# Nanobody substitutions at the surface of an Oxalobacteraceae GTPase

Target GTPase: MTTATLVTGGTAASREAAIHSLLDSSATAVILEGLPDGHPLLDTSAFPSLQLSRIAPGCLCCTGNLVMRVTLNRLLRTRPERLYIGVASDEHLPALRTFLQSAPYDRLLTLTDDVELT

Starting nanobody (VHH): EVQLVESGGGLVQPGGSLTLSCAASGFTFSDSSMAWYRQAPGKKRELVAGIAPNGYPYYMDSVKGRFTISRDNAKNSVYLQMNSLRAEDTAVYYCATPQHSGSRAALVWGQGTLVTVSS

Structure prediction before any mutation:
């Protein structure tokens, strides 16, 4: 069972940095929503078990989004202990939570409290 | 029980330098990321820098090139070397580490150390 945490608010860069501060040696997957204008901060050299997927803004918004489904299914195949999702906008958070709490993901992951950035 | 104790804060002139230290206990330090956050008066607490278990550092843009984070796993300590200090760096600085208990992920904080940059 994967423990999933949504990281909201801030900027794309600050969400990535906050997720970095939450990483440990456990097997972890990360989904980052947002186009990098700069260079990425997370580096698999620092975290060899890290699976990182970057997706364009708006790709997390709803249950009909094939990019989110394909990305999530790929990352969960290895059964990571933790999943962090950096969410670019809180506009669609209720829909995203509903999606993650619905089959088949309700049996694959458990949502924690969100990490909210300023 | 997890404990983080910061030290090294003080009063410094603009352009000056300080080194902050954080002594950690109560968890497997070598497996955990460590981070420095700061909170200026009237502002929300913000990330400054972080460091992976293997020593790989990350910096927010506001401090990149001026601050250096490092760790010593043998001493269970993390450090923040602050150079070219500016008035806007004035804040209480906090050491933080993730703690994962059951289905929860949360940061544990130290007590903070005050850095004042003033002429």
């Amino acid at each position: 069972m994967t423990t999933a945490t949504l990281v909201t608010g801030g900027t794309a860069a600050s969400r990535e940095a906050a997720i970095h501060s939450l990483l440990d040696s456990s097997a972890t997957a990360v989904i980052l929503e947002g186009l990098p204008d700069g260079h990425p901060l997370l580096d698999t050299s620092a975290f060899p078990s890290l699976q990182l997927s970057r997706i364009a803004p708006g790709c997390l918004c709803c249950t009909g989004n094939l990019v989110m489904r394909v990305t999530l299914n790929r990352l969960l195949r290895t059964r990571p202990e933790r999943l962090y999702i950096g969410v670019a906008s809180d506009e669609h958070l209720p829909a995203l939570r509903t999606f993650l709490q619905s089959a088949p993901y309700d049996r694959l992951l458990t949502l924690t409290d969100d990490v909210e950035l300023t | 029980e997890v404990q983080l104790v910061e030290s090294g804060g003080g009063l410094v002139q603009p352009g000056g330098s300080l080194t902050l230290s954080c002594a950690a206990s109560g968890f497997t330090f070598s497996d955990s990321s460590m981070a420095w956050y700061r909170q200026a008066p009237g502002k929300k607490r913000e990330l400054v820098a972080g460091i992976a278990p293997n020593g790989y550092p990350y910096y927010m843009d506001s401090v990149k090139g001026r601050f250096t984070i490092s760790r010593d796993n043998a001493k269970n300590s993390v450090y923040l070397q602050m150079n070219s200090l500016r008035a806007e760096d004035t804040a209480v600085y906090y050491c933080a580490t993730p703690q994962h208990s059951g289905s929860r992920a949360a940061l544990v904080w130290g007590q903070g150390t005050l850095v004042t940059v003033s002429s």

The starting binder sits over a target helix bearing A17, H20, S21 and L22. CDR1 meets the following loop at target L23 and S25, CDR2 covers target H20, L41, A46 and F47, and CDR3 reaches target L22, D24 and R82. From the framework, binder Y37 hydrogen-bonds to target S21.

Every statement about binding comes from a prediction of the interface, with structures and outcomes alike computed rather than measured. Each candidate is made from, and compared with, the best design so far, called the parent sequence. All substitutions are in the binder, and numbering is sequential along each chain, not an antibody scheme.

## CDR2 and the surface around target H20

The first candidate combines I51L, Y56N and Y58L in CDR2, and the modelled interface improves greatly. Binder L58 keeps the tyrosine's contacts with target H20 and L41, while N56 trades packing against target A46 for a hydrogen bond to its backbone. Position 51 only grazes target H20, before and after. The smaller leucine may fit better at 58, although its contribution is not isolated. All three substitutions are carried forward.

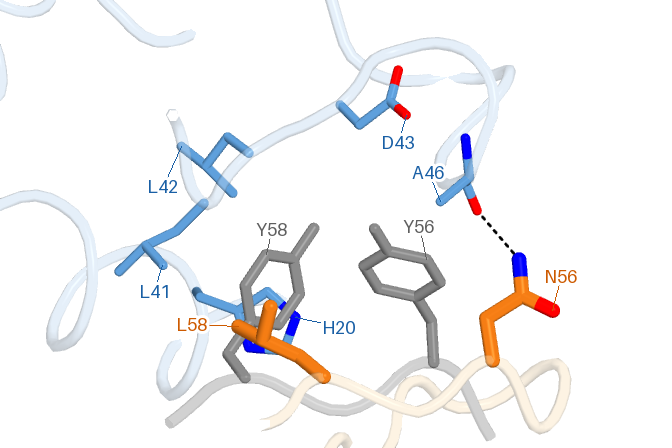
Y58L and Y56N near target H20, L41 and A46, with old side chains in gray, new ones in orange and target residues in blue. These views use one predicted model apiece and draw its polar contacts as dashes; the text goes by what most predictions agree on, which may be fewer bonds.

The reversion N56Y leaves predicted binding essentially unchanged. Tyrosine again rests against target A46 in place of the hydrogen bond. Either contact appears to serve, which points to position 51 or 58 for the earlier gain. The parent sequence keeps N56.

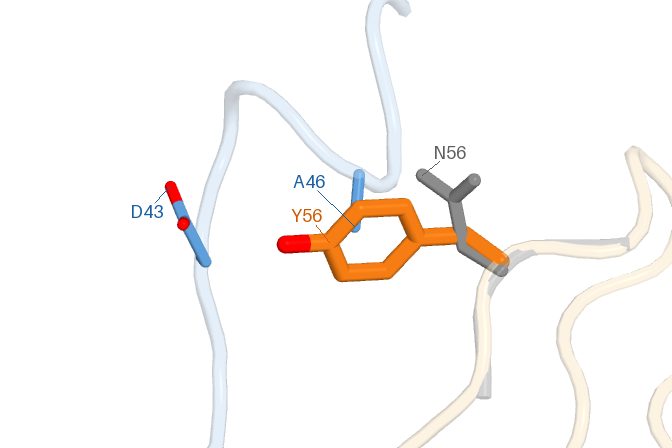
N56Y beside target D43 and A46.

Together, D31T, G50L and L58W are disfavored by the calculation and are dropped. Binder L50 packs against target H20, which glycine scarcely reaches, and W58 retains the leucine's partners while bonding to the backbone of target L41. However, binder residues 31, 33 and 56 lose their hydrogen bonds to the backbone of target S25, L23 and A46, respectively. The added bulk may unsettle neighboring contacts.

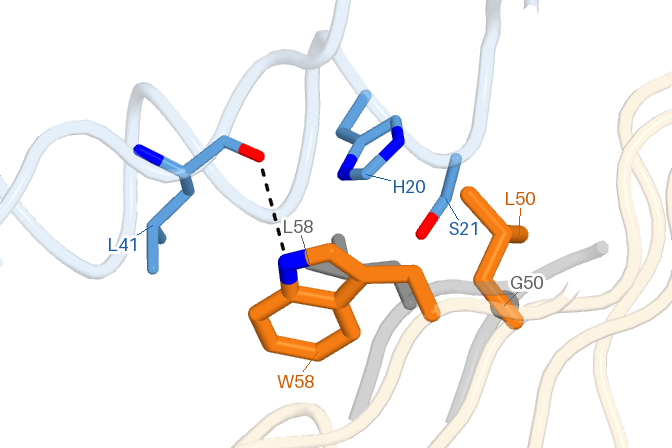
L58W and G50L with target H20, S21 and L41.

## CDR3 and the target loop from L23 to S25

G102E, in CDR3, is predicted to improve binding and joins the parent sequence. Glycine has no consistent partner, and glutamate only brushes target T3 and T112. Nearby, binder S103 gains a main-chain hydrogen bond with target D113, and binder H100 leaves target D24 and packs against L22. The benefit may therefore come from the loop's conformation, since glutamate restricts the backbone more than glycine does.

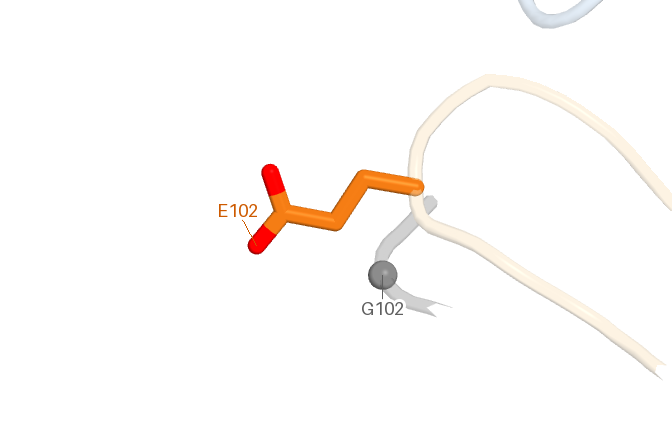
G102E, with no target residue near enough to be drawn.

The pair S32Y and P53H is predicted to be harmless but brings no gain, and is not kept. Binder Y32 turns a glancing contact with target D24 into packing. H53 lies against D24 as proline does, adding a bond to its backbone and contact with target S25. Loss of the bond from binder N56 to target A46 may offset these additions.

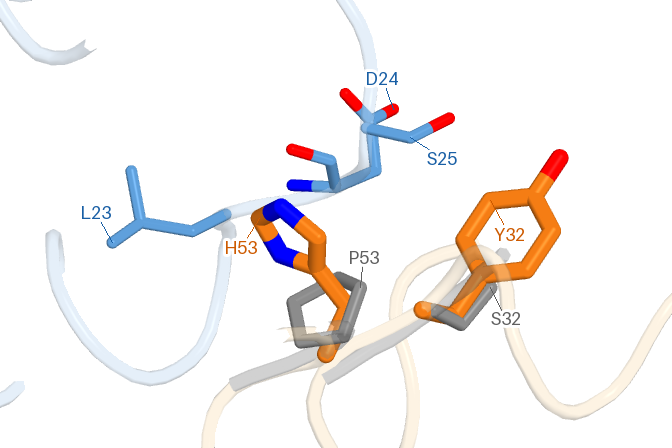
P53H and S32Y beside target L23, D24 and S25.

A candidate carrying D31Y and P53F outperforms the parent sequence in silico and replaces it. Where proline meets only target D24, binder F53 spreads across L23, D24, S25 and F47. Position 31 gives up target S25, and backbone hydrogen bonds from binder S33, N56 and S103 to the target also disappear. Burying an aromatic ring beside nonpolar target L23 and F47 plausibly outweighs these losses, though neither substitution is tested alone.

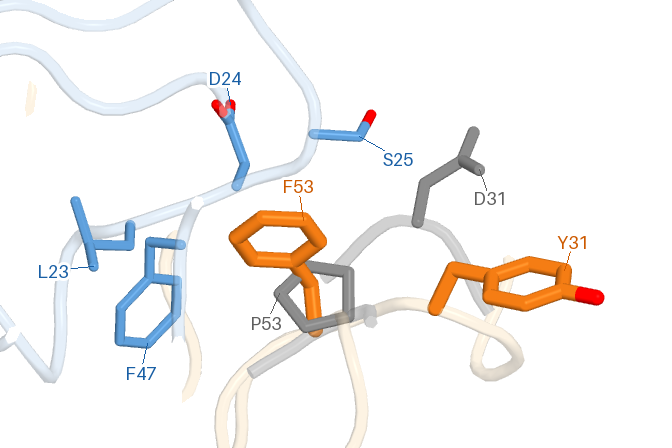
P53F and D31Y with target L23, D24, S25 and F47.

## The target helix from H20 to L22

With P98H in CDR3, the modelled interface deteriorates sharply, so proline stays. Histidine preserves the contact with target L22 and adds packing and a hydrogen bond at target S21. Meanwhile, binder Y37 and L107 both lose their hold on that serine, suggesting that the larger side chain displaces its existing partners.

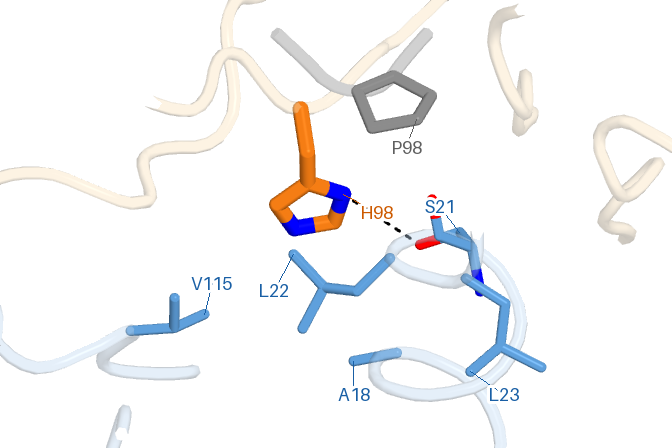
P98H among target A18, S21, L22, L23 and V115.

G50L alone is neutral in the calculation and is not adopted. Leucine rests against target H20 and S21, where glycine hardly makes contact, while binder N56 loses its packing with target F47. This tolerance suggests that the earlier setback involving G50L arises from D31T, L58W or the combination, although the parent sequence has since changed.

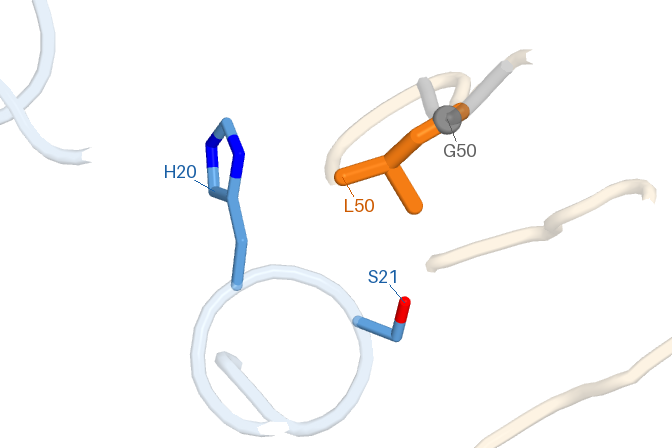
G50L next to target H20 and S21.

Combining L58G with P98T is predicted to impair binding severely, and both are discarded. In the parent sequence, binder L58 covers target H20 and L41, and P98 covers target L22. The candidate cannot be placed reliably, so its contacts are unknown. Weakened nonpolar packing at both places is one possible cause.

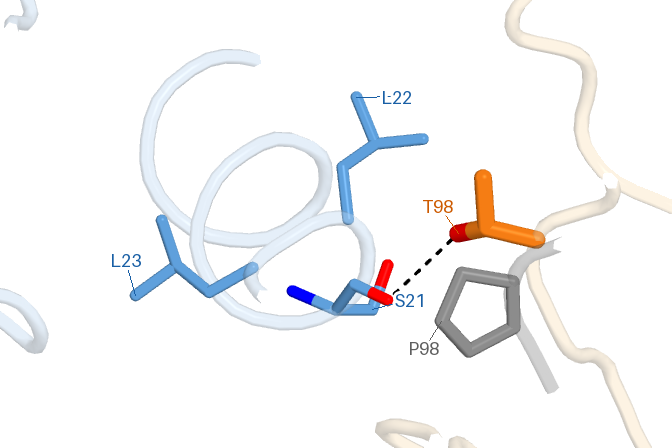
P98T with target S21, L22 and L23.

The calculation also strongly disfavors G50D with P98L, and neither is retained. Binder D50 turns a faint contact with target H20 into a hydrogen bond, and L98 extends from target L22 onto S21. The binder shifts: its S33 moves from the backbone of target L23 to that of S21, and its Y37 loses S21. As with histidine, a larger residue at 98 may crowd the helix.

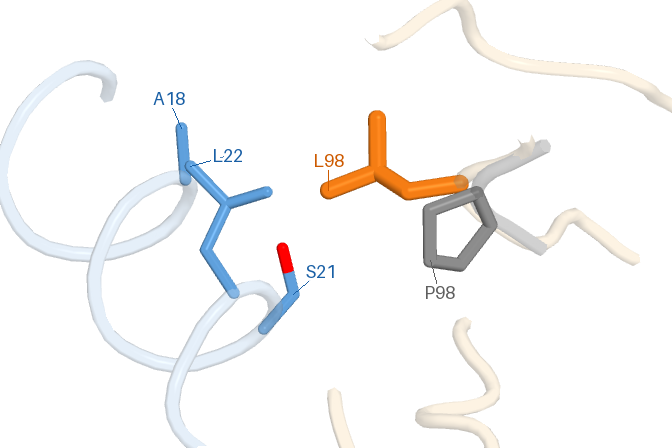
P98L near target A18, S21 and L22, with the earlier binder laid onto the new pose.

On its own, L107K in CDR3 is predicted to be very harmful, and leucine is kept. Packing against target S21 and L22 gives way to hydrogen bonds with the side chain and backbone of S21. Binder Y37 also stops packing against S21, and binder M60 leaves target L41. Polar bonds from a charged side chain appear to be a poor exchange for nonpolar cover here.

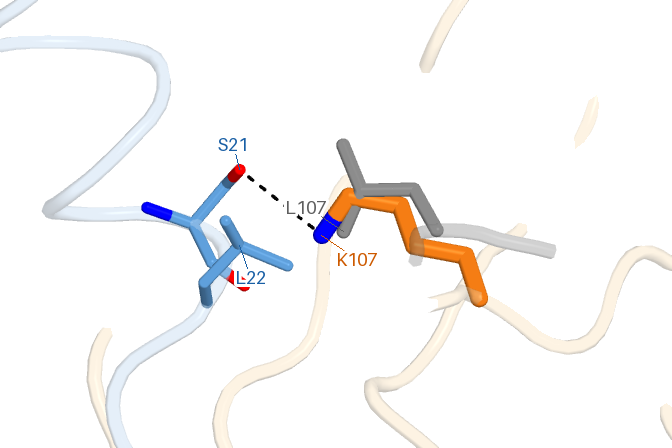
L107K beside target S21 and L22.

The candidate with F53Y, L58H and L107F underperforms in silico by a wide margin and is set aside. Binder Y53 and F107 keep their predecessors' partners, whereas H58 exchanges target H20 for A17 while staying on L41. Binder Y37 loses target S21, and M60 loses target L41. A bulky ring at 107 or a polar one at 58 could be responsible, but the effects cannot be separated.

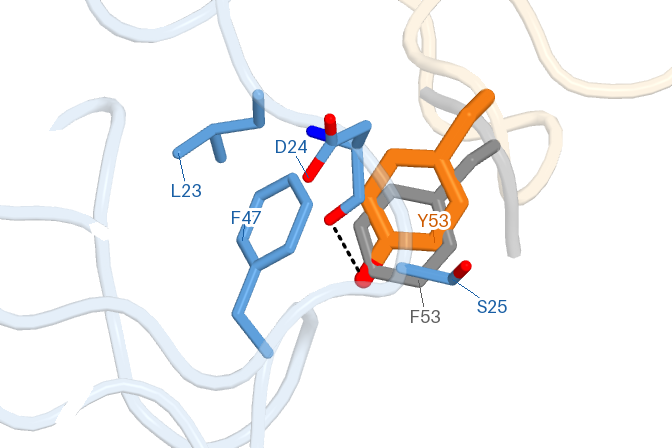
F53Y against target L23, D24, S25 and F47.

When L58T, E102H and L107M are made together, the modelled interface deteriorates markedly, and the parent sequence stands. Binder T58 hydrogen-bonds to target H20 but no longer reaches L41, which binder M60 also loses. H102 replaces the glutamate's faint contacts with a backbone hydrogen bond to target T3, and M107 still covers target S21 and L22. Uncovering L41 may cost more than the new bonds return.

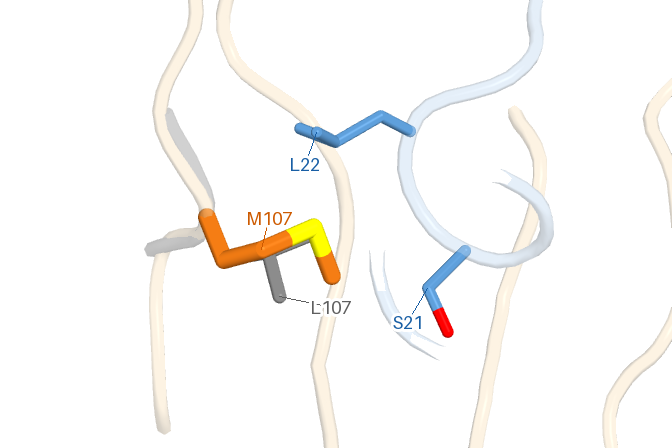
L107M with target S21 and L22.

S101D with L107I is strongly disfavored by the calculation and goes no further. Position 101 loses its backbone hydrogen bond to target R82, and I107 lies against target V115 instead of S21 and L22. Binder Y37 again parts from S21. Because isoleucine is as nonpolar as leucine, shape may matter at 107, although the aspartate could share the blame.

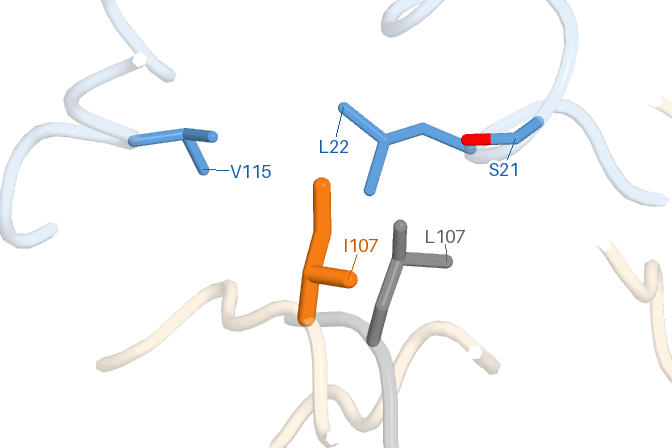
L107I near target S21, L22 and V115.

## Contacts around target L23 and R82

Introducing S33L, H100R and R104H is predicted to impair binding greatly, and none is carried forward. In the parent sequence, binder S33 bonds to the backbone of target L23. Binder H100 packs against target L22 and R82 and bonds to Y84 and the L22 backbone, while binder R104 merely skims target R82 and T112. No dependable arrangement emerges for the candidate, so disruption of these bonds is only a possible explanation.

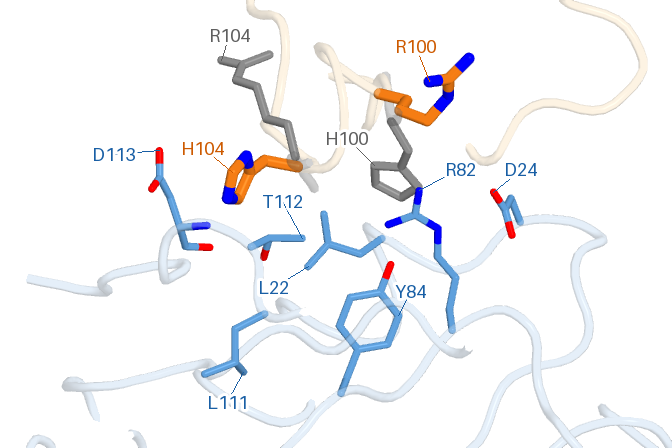
H100R and R104H near target L22, R82, Y84 and T112, with the candidate laid onto the earlier design's pose.

A candidate bearing S33I, L58K and S101R likewise falls far below the parent sequence in silico and is rejected. Its placement is too uncertain to assign contacts. Chemically, it removes the serine hydroxyl near target L23, puts a charge where leucine meets target H20 and L41, and brings an arginine toward the like-charged target R82. Any of these could contribute.

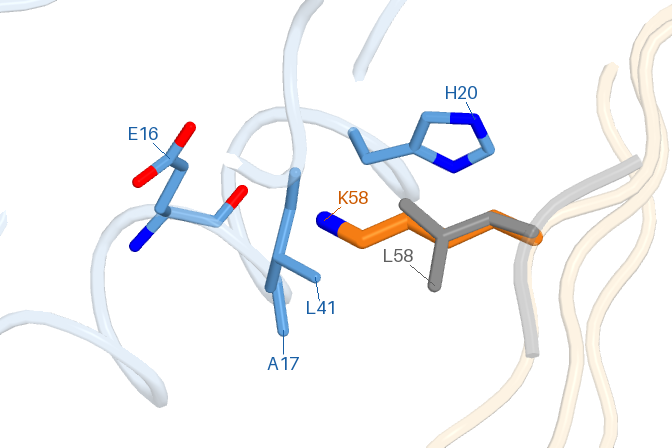
L58K near target E16, A17, H20 and L41, with the candidate laid onto the earlier design's pose.

F53Y paired with H100F is predicted to be harmful, though less severely, and is not kept. Binder Y53 preserves the phenylalanine's packing and adds a bond to the backbone of target D24. F100 lies against target L22, R82 and Y84 but cannot form the histidine's hydrogen bonds. Binder S101 also loses target R82, and Y37 loses target S21. The missing polar groups at 100 are a plausible cause, though F53Y is never tested alone.

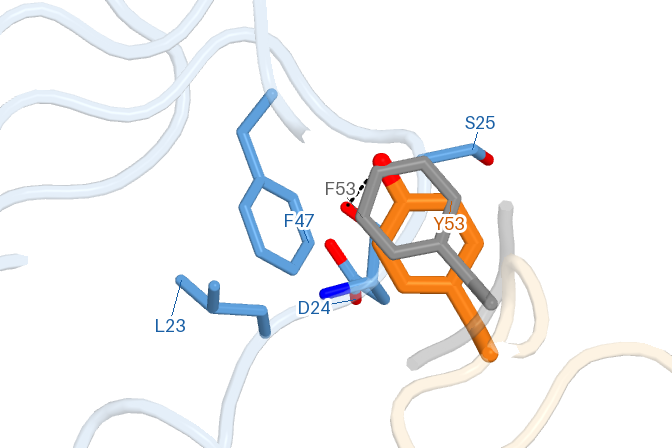
F53Y with target L23, D24, S25 and F47.

## The interface as a whole

The best design carries D31Y, I51L, P53F, Y56N, Y58L and G102E. Its interface is modelled with confidence, and it far outperforms the starting nanobody in silico.

Final sequence: EVQLVESGGGLVQPGGSLTLSCAASGFTFSYSSMAWYRQAPGKKRELVAGLAFNGNPLYMDSVKGRFTISRDNAKNSVYLQMNSLRAEDTAVYYCATPQHSESRAALVWGQGTLVTVSS

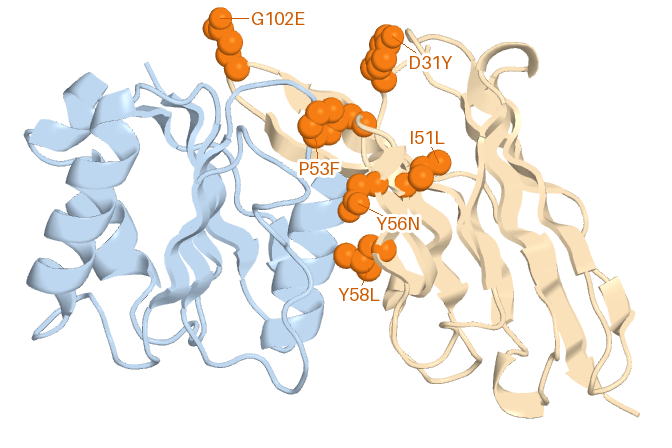
The final complex, with the target in pale blue, the binder in pale orange and side chains that differ from the start as orange spheres.

The predictions favor a close, uncrowded fit around target S21 and L22, supplied by proline at binder position 98, leucine at 107 and the hydrogen-bonding framework Y37. On either side, they favor nonpolar cover: leucine at 58 over target H20 and L41, and phenylalanine at 53 across target L23 to S25 and F47. The preferred polar contacts are a small serine at 33 for the target L23 backbone, histidine at 100 for target L22 and Y84, and a backbone bond between binder S101 and target R82. Support for positions 33, 53, 58, 100 and 101 comes only from combined substitutions. Glutamate is favored over glycine at 102, while 56 accepts asparagine or tyrosine and 50 accepts glycine or leucine.

The calculation disfavors histidine at 98 and lysine at 107 individually, along with every tested combination that replaces binder S33, L58, P98, H100 or L107. Extra hydrogen bonds do not by themselves improve predicted binding, and every candidate seen to separate binder Y37 from target S21 underperforms in silico.